Client: The target is the 4-vinyl reductase 4VR domain-containing protein from Thermococcus paralvinellae: MLEYSPSLRTLILRGAGYNLARRLIETGEIKDIDDLPKVFLNQKIGLLDIIDESFNRMKVNIYECMSCYKAPLIGRTLCDFEAGLIQGVMEKLIGKNITRELYCWGLGNSFCGFEVIFE

The starting antibody Fv, numbered sequentially along each chain, is: VH: QVHLVQSGAEVKKPGASVKVSCKASGYNVTEYFMHWVRQAPGQRLEWMGWIRLETGTTRYSQKFQDRVTITRDTSASTAYMELSSLRSEDTAVYYCALTDSVSENYAMDIWGQGTMVTVSS VL: DIVMTQSPDSLAVSLGERATINCKSSQNLLDDTDGKNPLAWYQQKPGQPPKLLFYWASNRYSGVPDRFSGSGSGTDFTLTISSLQAEDVAVYYCHQYRILPLTFGGGTKVEIK

Predicted starting complex, target first:
């Protein structure tokens, strides 16, 4: 029986998100960045908004995020699945990246915020 | 030094398409974004979009999203910009330009000579 | 979209005198994560492509004469030609590259008085 640690849970959830990203790309449900708000809404993940985009960086917010919406303040981020999903989608659409959750209901914010940094 | 040479001037009728080429020498595929920027007579420069030459992935200005396609042929060291459903207001000089993706400046420091596209009936 | 507004639209300056070109962005360009202002200046002469003068607001591009200087931060930026030369007659554009779509100012035409 595999025991979960916080680090192992993060890995599993990010991996699951990444795998969903691959499937959505392979099926043609996501063809470009402009598909993302509609797809995230249809998958009931949340209301996605890309708020800044530059050469090697972008910022992505998810409002009413399924993983953490109205979660109590617990001093940490909660949206590892969404981080993996964003990372996988952006890898296919733009290029290799590191996606990190910077803002979350678990940290006291009223949205989930992600930073995407491309190589 | 990288040099950009563009295809020659074009005269088109409304509703047609135009494809402008931009041939690069000396560039490293992993290092550059190729931009397309146009300038109508007497007007400001207008960014149309870019392509990451390493991956072929593109980003377009929303204004042109439905009509512009930027591609590249790595073996020929050439990028292309195709603009469809041409209108008279698309009459402009079309430039290709490079940004070094690993450079500190991210400015467009290398420009092609420009390609005049005239759309008239 | 970030709107770039230049002033004046045109400027007539005597040879050897100072020319000052202003550029204002509709949003703060200073990126707190790296402390830089992603703003460039270009010079364009008739029938030619633009030539890069400055990047990161104040960093001189290779080969640009010392009489040119770039300054400013946030929303207000300035290009200065300390002693205008005949070859400086051109249109000057500011350009922001913080956020897509990339945008240019309307240009400032510099002429000899």
């Amino acid at each position: 029986m595999l025991e979960y640690s916080p680090s192992l849970r993060t890995l599993i959830l990010r991996g699951a998100g990444y795998n969903l990203a691959r499937r959505l790309i392979e099926t043609g449900e996501i063809k470009d960045i402009d598909d993302l708000p509609k797809v995230f809404l249809n998958q009931k993940i949340g209301l996605l908004d890309i708020i800044d985009e530059s050469f090697n960086r972008m910022k992505v917010n998810i409002y009413e995020c399924m993983s953490c919406y109205k979660a109590p303040l617990i001093g940490r981020t909660l949206c590892d699945f969404e981080a993996g999903l964003i990372q996988g989608v952006m890898e296919k659409l733009i290029g290799k990246n590191i996606t990190r959750e910077l803002y979350c209901w678990g940290l006291g914010n009223s949205f989930c915020g992600f930073e995407v940094i491309f190589e | 030094q990288v040099h950009l040479v563009q295809s020659g001037a074009e005269v088109k009728k409304p509703g047609a398409s135009v494809k402008v080429s931009c041939k690069a020498s000396g560039y490293n595929v992993t290092e550059y974004f190729m931009h397309w920027v146009r300038q109508a007579p007497g007007q400001r420069l207008e960014w149309m979009g870019w392509i990451r030459l390493e991956t072929g992935t593109t980003r377009y200005s929303q204004k042109f999203q439905d009509r512009v396609t930027i591609t590249r042929d790595t073996s020929a060291s050439t990028a292309y910009m195709e603009l469809s459903s041409l209108r008279s207001e698309d009459t402009a000089v079309y430039y290709c330009a490079l940004t070094d993706s690993v450079s500190e400046n991210y400015a467009m420091d290398i420009w092609g000579q420009g390609t005049m596209v005239t759309v008239s009936s | 979209d970030i709107v770039m507004t230049q002033s004046p639209d045109s400027l007539a300056v005597s040879l050897g005198e100072r020319a000052t070109i202003n550029c204002k962005s509709s949003q703060n360009l200073l990126d707190d994560t790296d402390g830089k202002n992603p703003l460039a200046w270009y010079q364009q002469k008739p029938g030619q492509p633009p030539k890069l003068l400055f990047y990161w607001a104040s960093n001189r591009y290779s080969g640009v004469p010392d009489r040119f200087s770039g300054s400013g931060s946030g929303t207000d930026f300035t290009l200065t030609i300390s002693s205008l030369q005949a070859e400086d007659v051109a249109v000057y554009y500011c350009h922001q590259y913080r956020i897509l779509p990339l945008t240019f100012g309307g240009g400032t035409k510099v002429e000899i008085k």

Consultant: All structures and binding effects discussed here are computed predictions, not measurements.

Client: What happens with heavy Thr99Arg and Tyr106Gln plus light Tyr97Trp and Ile99Ser?

Consultant: Predicted affinity is higher, and this variant becomes the current lead. In CDR-H3, heavy Arg99 still packs against Phe55 in a target loop, while heavy Gln106 gives up that packing but keeps the hydrogen bond to target Asn56. In CDR-L3, light Trp97 retains the Phe55 contact and adds a backbone hydrogen bond to target Ser54, while light Ser99 loses the packing on target Asp52. The binder shifts, bringing heavy Phe33, Trp50 and Thr55 against target Ile94. That extra hydrophobic contact may help, but no single mutation can be credited.

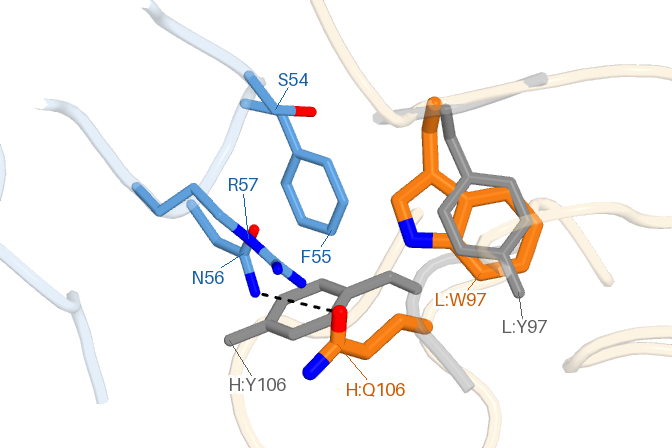
Heavy Tyr106Gln and light Tyr97Trp near target Ser54, Phe55 and Asn56, with the old binder laid onto the new pose, old side chains gray, new ones orange and target residues blue. These views use one predicted model apiece and draw its polar contacts as dashes; the text goes by what most predictions agree on, which may be fewer bonds.

Client: How about heavy Trp50Ile and Thr55Ser with light Arg98Ser and Leu102Met?

Consultant: The calculation strongly disfavors them and finds no reliable binding arrangement. In the current lead, heavy Trp50 touches target Phe55 and Ile94, heavy Thr55 rests on the target helix at Leu93 and Ile94, and light Arg98 forms a salt bridge with target Asp52. Light Leu102 only grazes the target. Losing both hydrophobic bulk and a charge pair may be too costly.

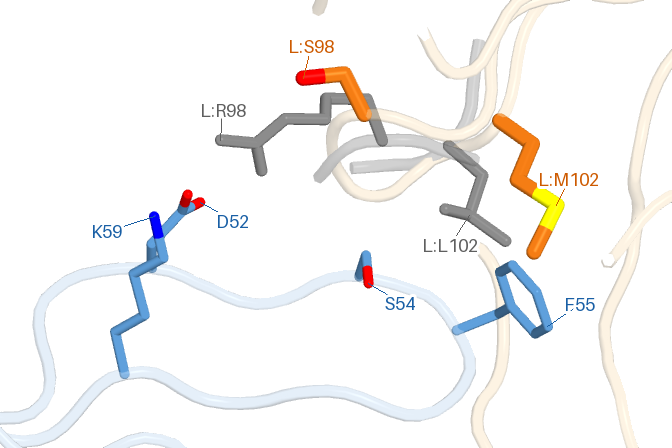
Light Arg98Ser and Leu102Met near target Asp52, Ser54, Phe55 and Lys59.

Client: And heavy Arg99Met with light Thr33Tyr, Trp97Val and Ser99Ile?

Consultant: Predicted affinity is much lower, again without a trustworthy pose. The variant replaces two residues lying against target Phe55, heavy Arg99 and light Trp97, as well as light Thr33, which hydrogen-bonds to target Glu115. Valine offers far less surface than tryptophan, but the four effects cannot be separated.

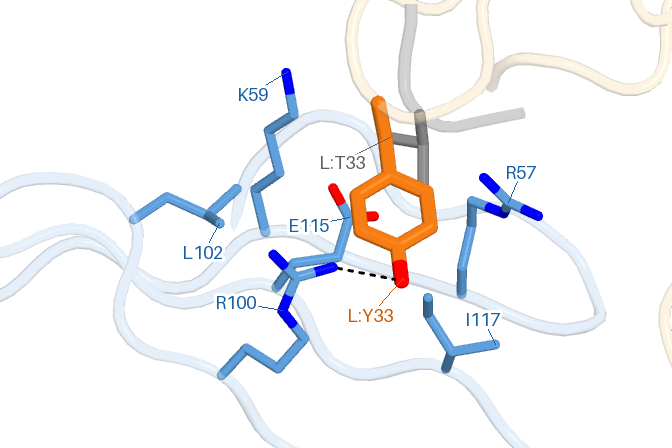
Light Thr33Tyr near target Arg57, Arg100 and Glu115.

Client: What does light Arg98His do alone?

Consultant: It is predicted to weaken binding. Arginine pairs with Asp52 on a target strand, despite the positive target Lys59 nearby. Histidine, shorter and mostly neutral, loses that salt bridge. A backbone hydrogen bond to target Arg57 and a bond from light Ser99 to Asp52 appear, but apparently do not compensate.

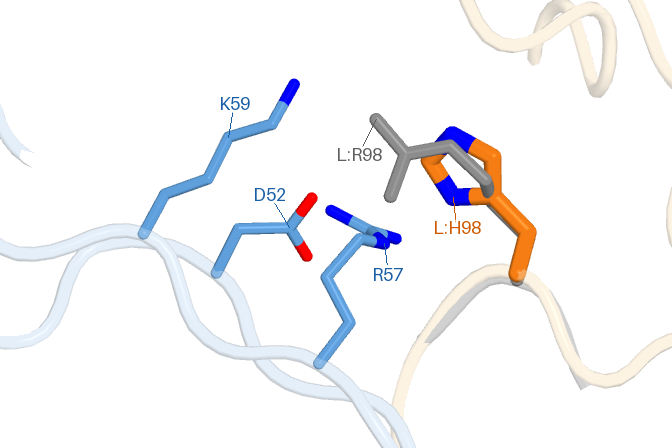
Light Arg98His near target Asp52, Arg57 and Lys59.

Client: And light Arg98Tyr?

Consultant: The modelled interaction gets weaker. Tyrosine likewise trades the salt bridge for a backbone hydrogen bond to target Arg57. The binder also moves, gaining contacts with target Asp32 and Ile33 while heavy His35 and Trp50 leave target Phe55. Both substitutions suggest that a positive charge facing Asp52 is worth keeping.

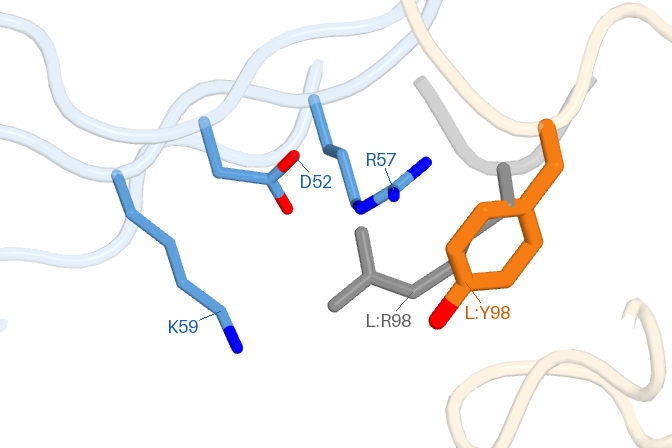
Light Arg98Tyr beside target Asp52, Arg57 and Lys59.

Client: What about heavy Arg59Tyr?

Consultant: Binding is predicted to weaken sharply, and no dependable pose emerges. This CDR-H2 arginine packs against target Ile33 and forms salt bridges with both target Asp34 and Glu53. Tyrosine could supply packing but has no positive charge for those acids, which probably explains the loss.

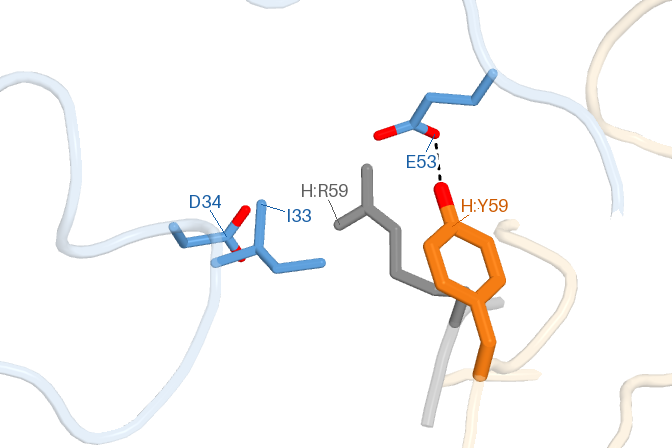
Heavy Arg59Tyr near target Ile33, Asp34 and Glu53.

Client: How does heavy Arg52Tyr fare?

Consultant: It is disfavored by the calculation. This CDR-H2 arginine both packs against target Ile94 and hydrogen-bonds to its backbone. Tyrosine keeps only the packing, so the missing bond is a plausible cause. Elsewhere, heavy Thr57 gains contact with target Ile33, and heavy Val102 loses contact with target Glu119.

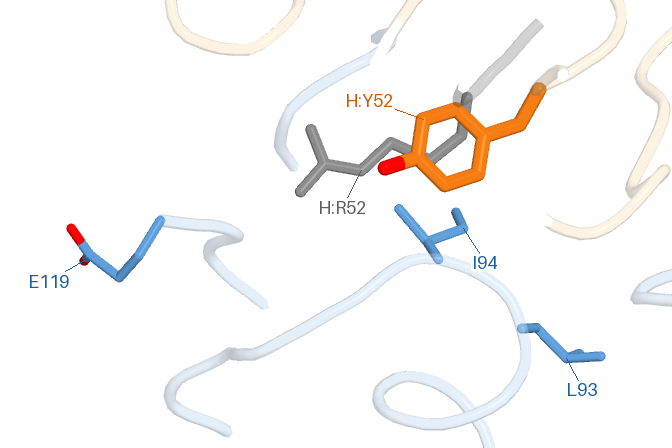
Heavy Arg52Tyr near target Leu93, Ile94 and Glu119.

Client: What is the effect of light Leu100Lys?

Consultant: The modelled interaction gets stronger, so this variant is now the current lead. Like leucine, lysine packs against target Glu53 and shares a backbone hydrogen bond with it. It loses the packing on target Ser54, but its charged tip adds a salt bridge to Glu53, the likely benefit. Nearby, light Arg98 gains a backbone hydrogen bond to target Arg57, and light Ser99 bonds to target Asp52.

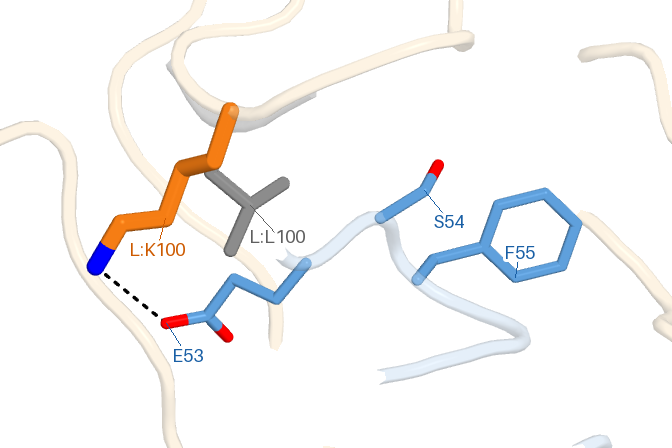
Light Leu100Lys near target Glu53, Ser54 and Phe55.

Client: And heavy Asp100Ser?

Consultant: Predicted affinity is lower. The aspartate only brushes target Phe55, and serine makes no consistent contact, so direct interactions do not explain this. Heavy Trp50, Arg52 and Val102 all lose packing against the target, hinting that the aspartate helps hold CDR-H3 and its neighbors in place.

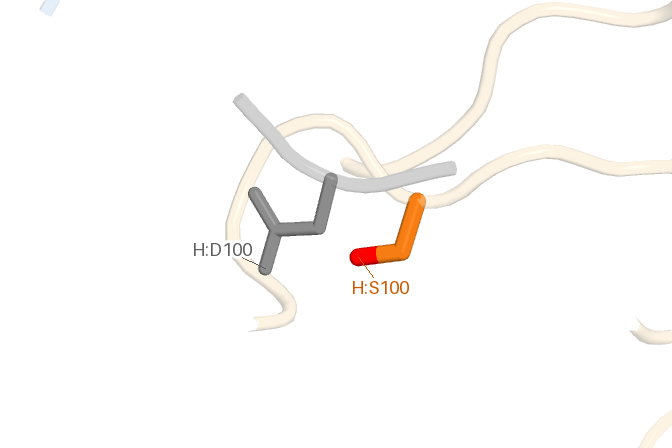
Heavy Asp100Ser, with no target residue close enough to be drawn.

Client: What happens with light Leu102Tyr?

Consultant: It is predicted to strengthen binding and joins the current lead. Leucine scarcely reaches target Ser54, whereas tyrosine packs against Ser54 and Phe55 and hydrogen-bonds to the backbone of target Glu53. A ring with a polar tip seems to suit this mix of aromatic surface and exposed backbone. Light Asp34 also gains a salt bridge to target Arg57, and light Trp97 a backbone hydrogen bond to Phe55, although heavy Phe33 and Trp50 lose their Phe55 contacts and heavy Arg52 its packing on target Ile94.

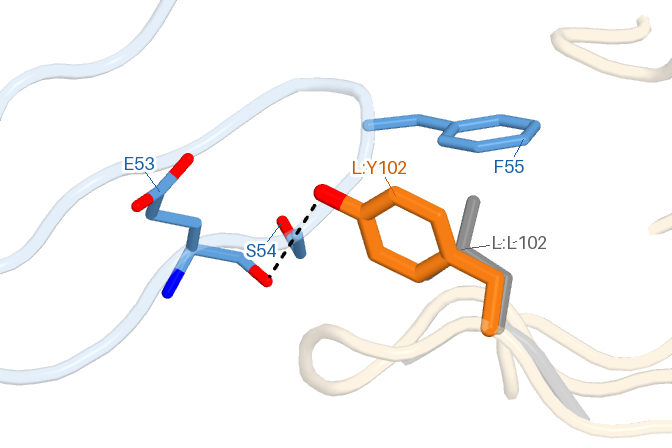
Light Leu102Tyr near target Glu53, Ser54 and Phe55.

Client: How about heavy Arg99Leu with light Asp34Glu, Ser99Asn and Tyr102Glu?

Consultant: The modelled interaction gets much weaker. Heavy Leu99 still touches target Phe55, and light Asn99 packs on target Asp52 and bonds to the Glu53 backbone. Neither glutamate holds a contact, however, so the salt bridge from light 34 to target Arg57 and all the tyrosine's interactions disappear. Heavy Phe33 and Trp50 also move from target Ile94 to Phe55. A negative charge near the acidic target strand may hurt, but that mutation is not isolated.

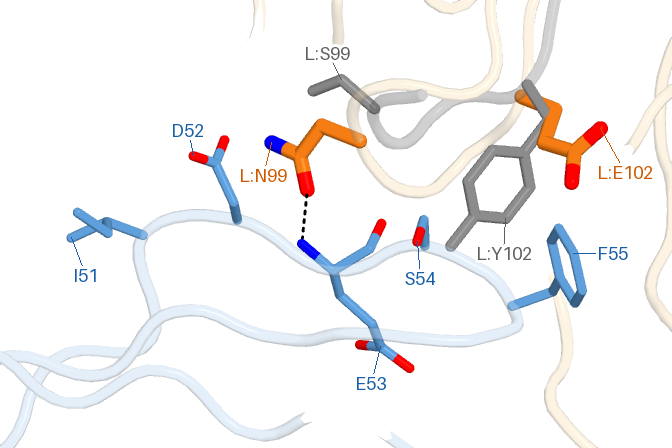
Light Ser99Asn and Tyr102Glu near target Asp52, Glu53, Ser54 and Phe55.

Client: And heavy Thr55Ser with light Asp31Asn, Thr33Asn and Tyr102Leu?

Consultant: This combination is heavily disfavored by the calculation. Heavy Ser55 loses threonine's packing and hydrogen bond with target Leu93. In CDR-L1, neutral light Asn31 loses the salt bridge to target Arg57, and light Leu102 gives up the tyrosine's contacts. New hydrogen bonds from light Asn33 to target Glu115 and heavy Gln106 to target Asn56 seem unable to offset these losses.

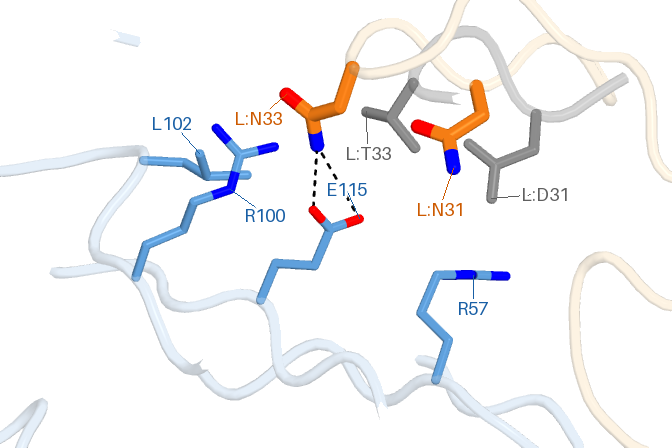
Light Thr33Asn and Asp31Asn near target Arg57, Arg100 and Glu115.

Client: What does heavy Arg99Tyr do?

Consultant: Predicted affinity falls steeply. Arginine packs against target Phe55, but tyrosine makes no lasting target contact. Light Asp34 also loses its salt bridge to target Arg57, and heavy Thr57 its contact with target Ile33. The rigid ring may fit poorly where a flexible chain can settle.

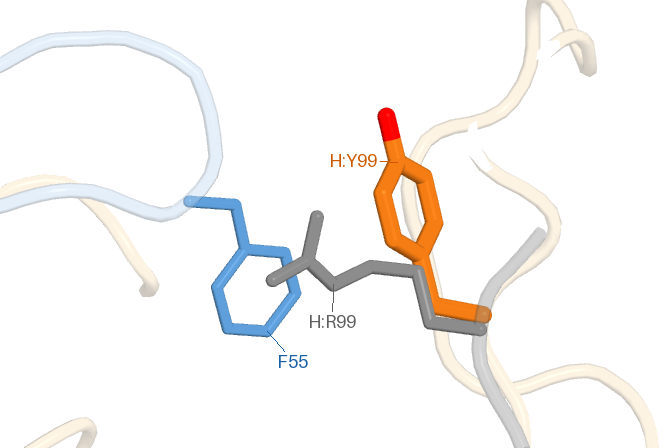
Heavy Arg99Tyr near target Phe55.

Client: What about heavy Thr57Val and Arg59Phe with light Arg98Gln and Tyr102Leu?

Consultant: They are predicted to weaken binding greatly, leaving no credible pose. Valine lacks the hydroxyl of heavy Thr57, which bonds to the target Leu93 backbone. Both arginines' salt bridges are removed, along with the tyrosine's ring. Single mutations at heavy 59, light 98 and light 102 suggest that several of these losses could contribute.

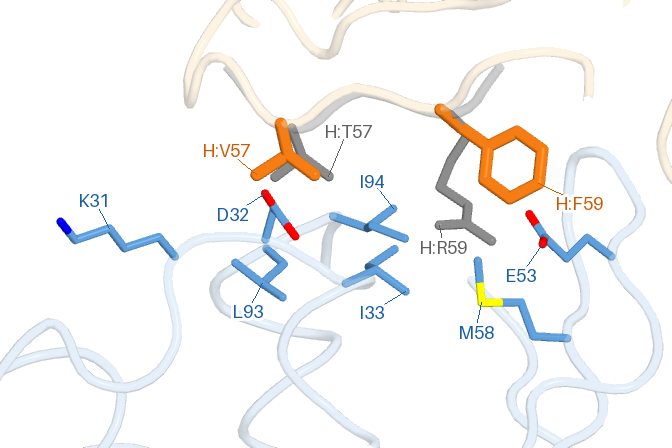
Heavy Arg59Phe and Thr57Val near target Ile33, Glu53 and Leu93, with the variant laid onto the earlier design's pose.

Client: Which design is best overall?

Consultant: The one carrying heavy Thr99Arg and Tyr106Gln with light Tyr97Trp, Ile99Ser, Leu100Lys and Leu102Tyr. Its predicted affinity is far higher than the starting design's, and its interface is modelled with confidence. Its sequence is: VH: QVHLVQSGAEVKKPGASVKVSCKASGYNVTEYFMHWVRQAPGQRLEWMGWIRLETGTTRYSQKFQDRVTITRDTSASTAYMELSSLRSEDTAVYYCALRDSVSENQAMDIWGQGTMVTVSS VL: DIVMTQSPDSLAVSLGERATINCKSSQNLLDDTDGKNPLAWYQQKPGQPPKLLFYWASNRYSGVPDRFSGSGSGTDFTLTISSLQAEDVAVYYCHQWRSKPYTFGGGTKVEIK

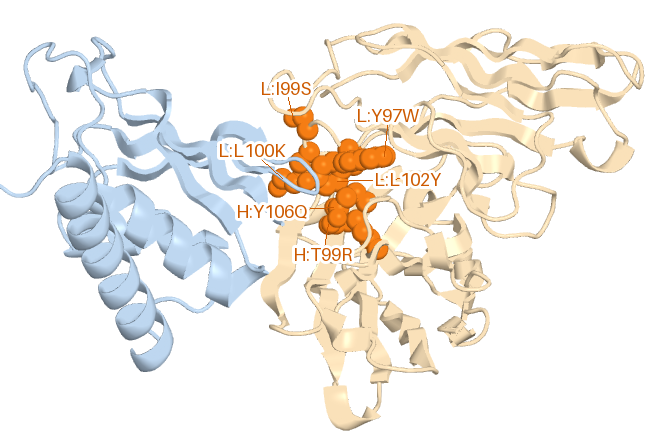
The whole final complex, with the target pale blue, the binder pale orange and side chains that differ from the start as orange spheres.

Client: So what does this target want from a binder?

Consultant: The predictions favor positive side chains facing its acids: heavy Arg59 at Asp34 and Glu53, light Arg98 at Asp52, and light Lys100 at Glu53. Around target Phe55, they favor light Tyr102, with its ring and hydrogen bond, alongside light Trp97, heavy His35 and the flexible heavy Arg99.

At target Leu93 and Ile94, the preferred design combines aromatic packing from heavy Phe33 and Trp50 with hydrogen bonds to the target backbone from heavy Arg52, Thr55 and Thr57. Light Asp31 and Asp34 pair with target Arg57, though their individual value is untested.

The calculations argue against putting tyrosine in place of these arginines, removing the charges that face the target's acids, or shrinking light Tyr102. They also favor keeping heavy Asp100, even though it makes almost no direct contact.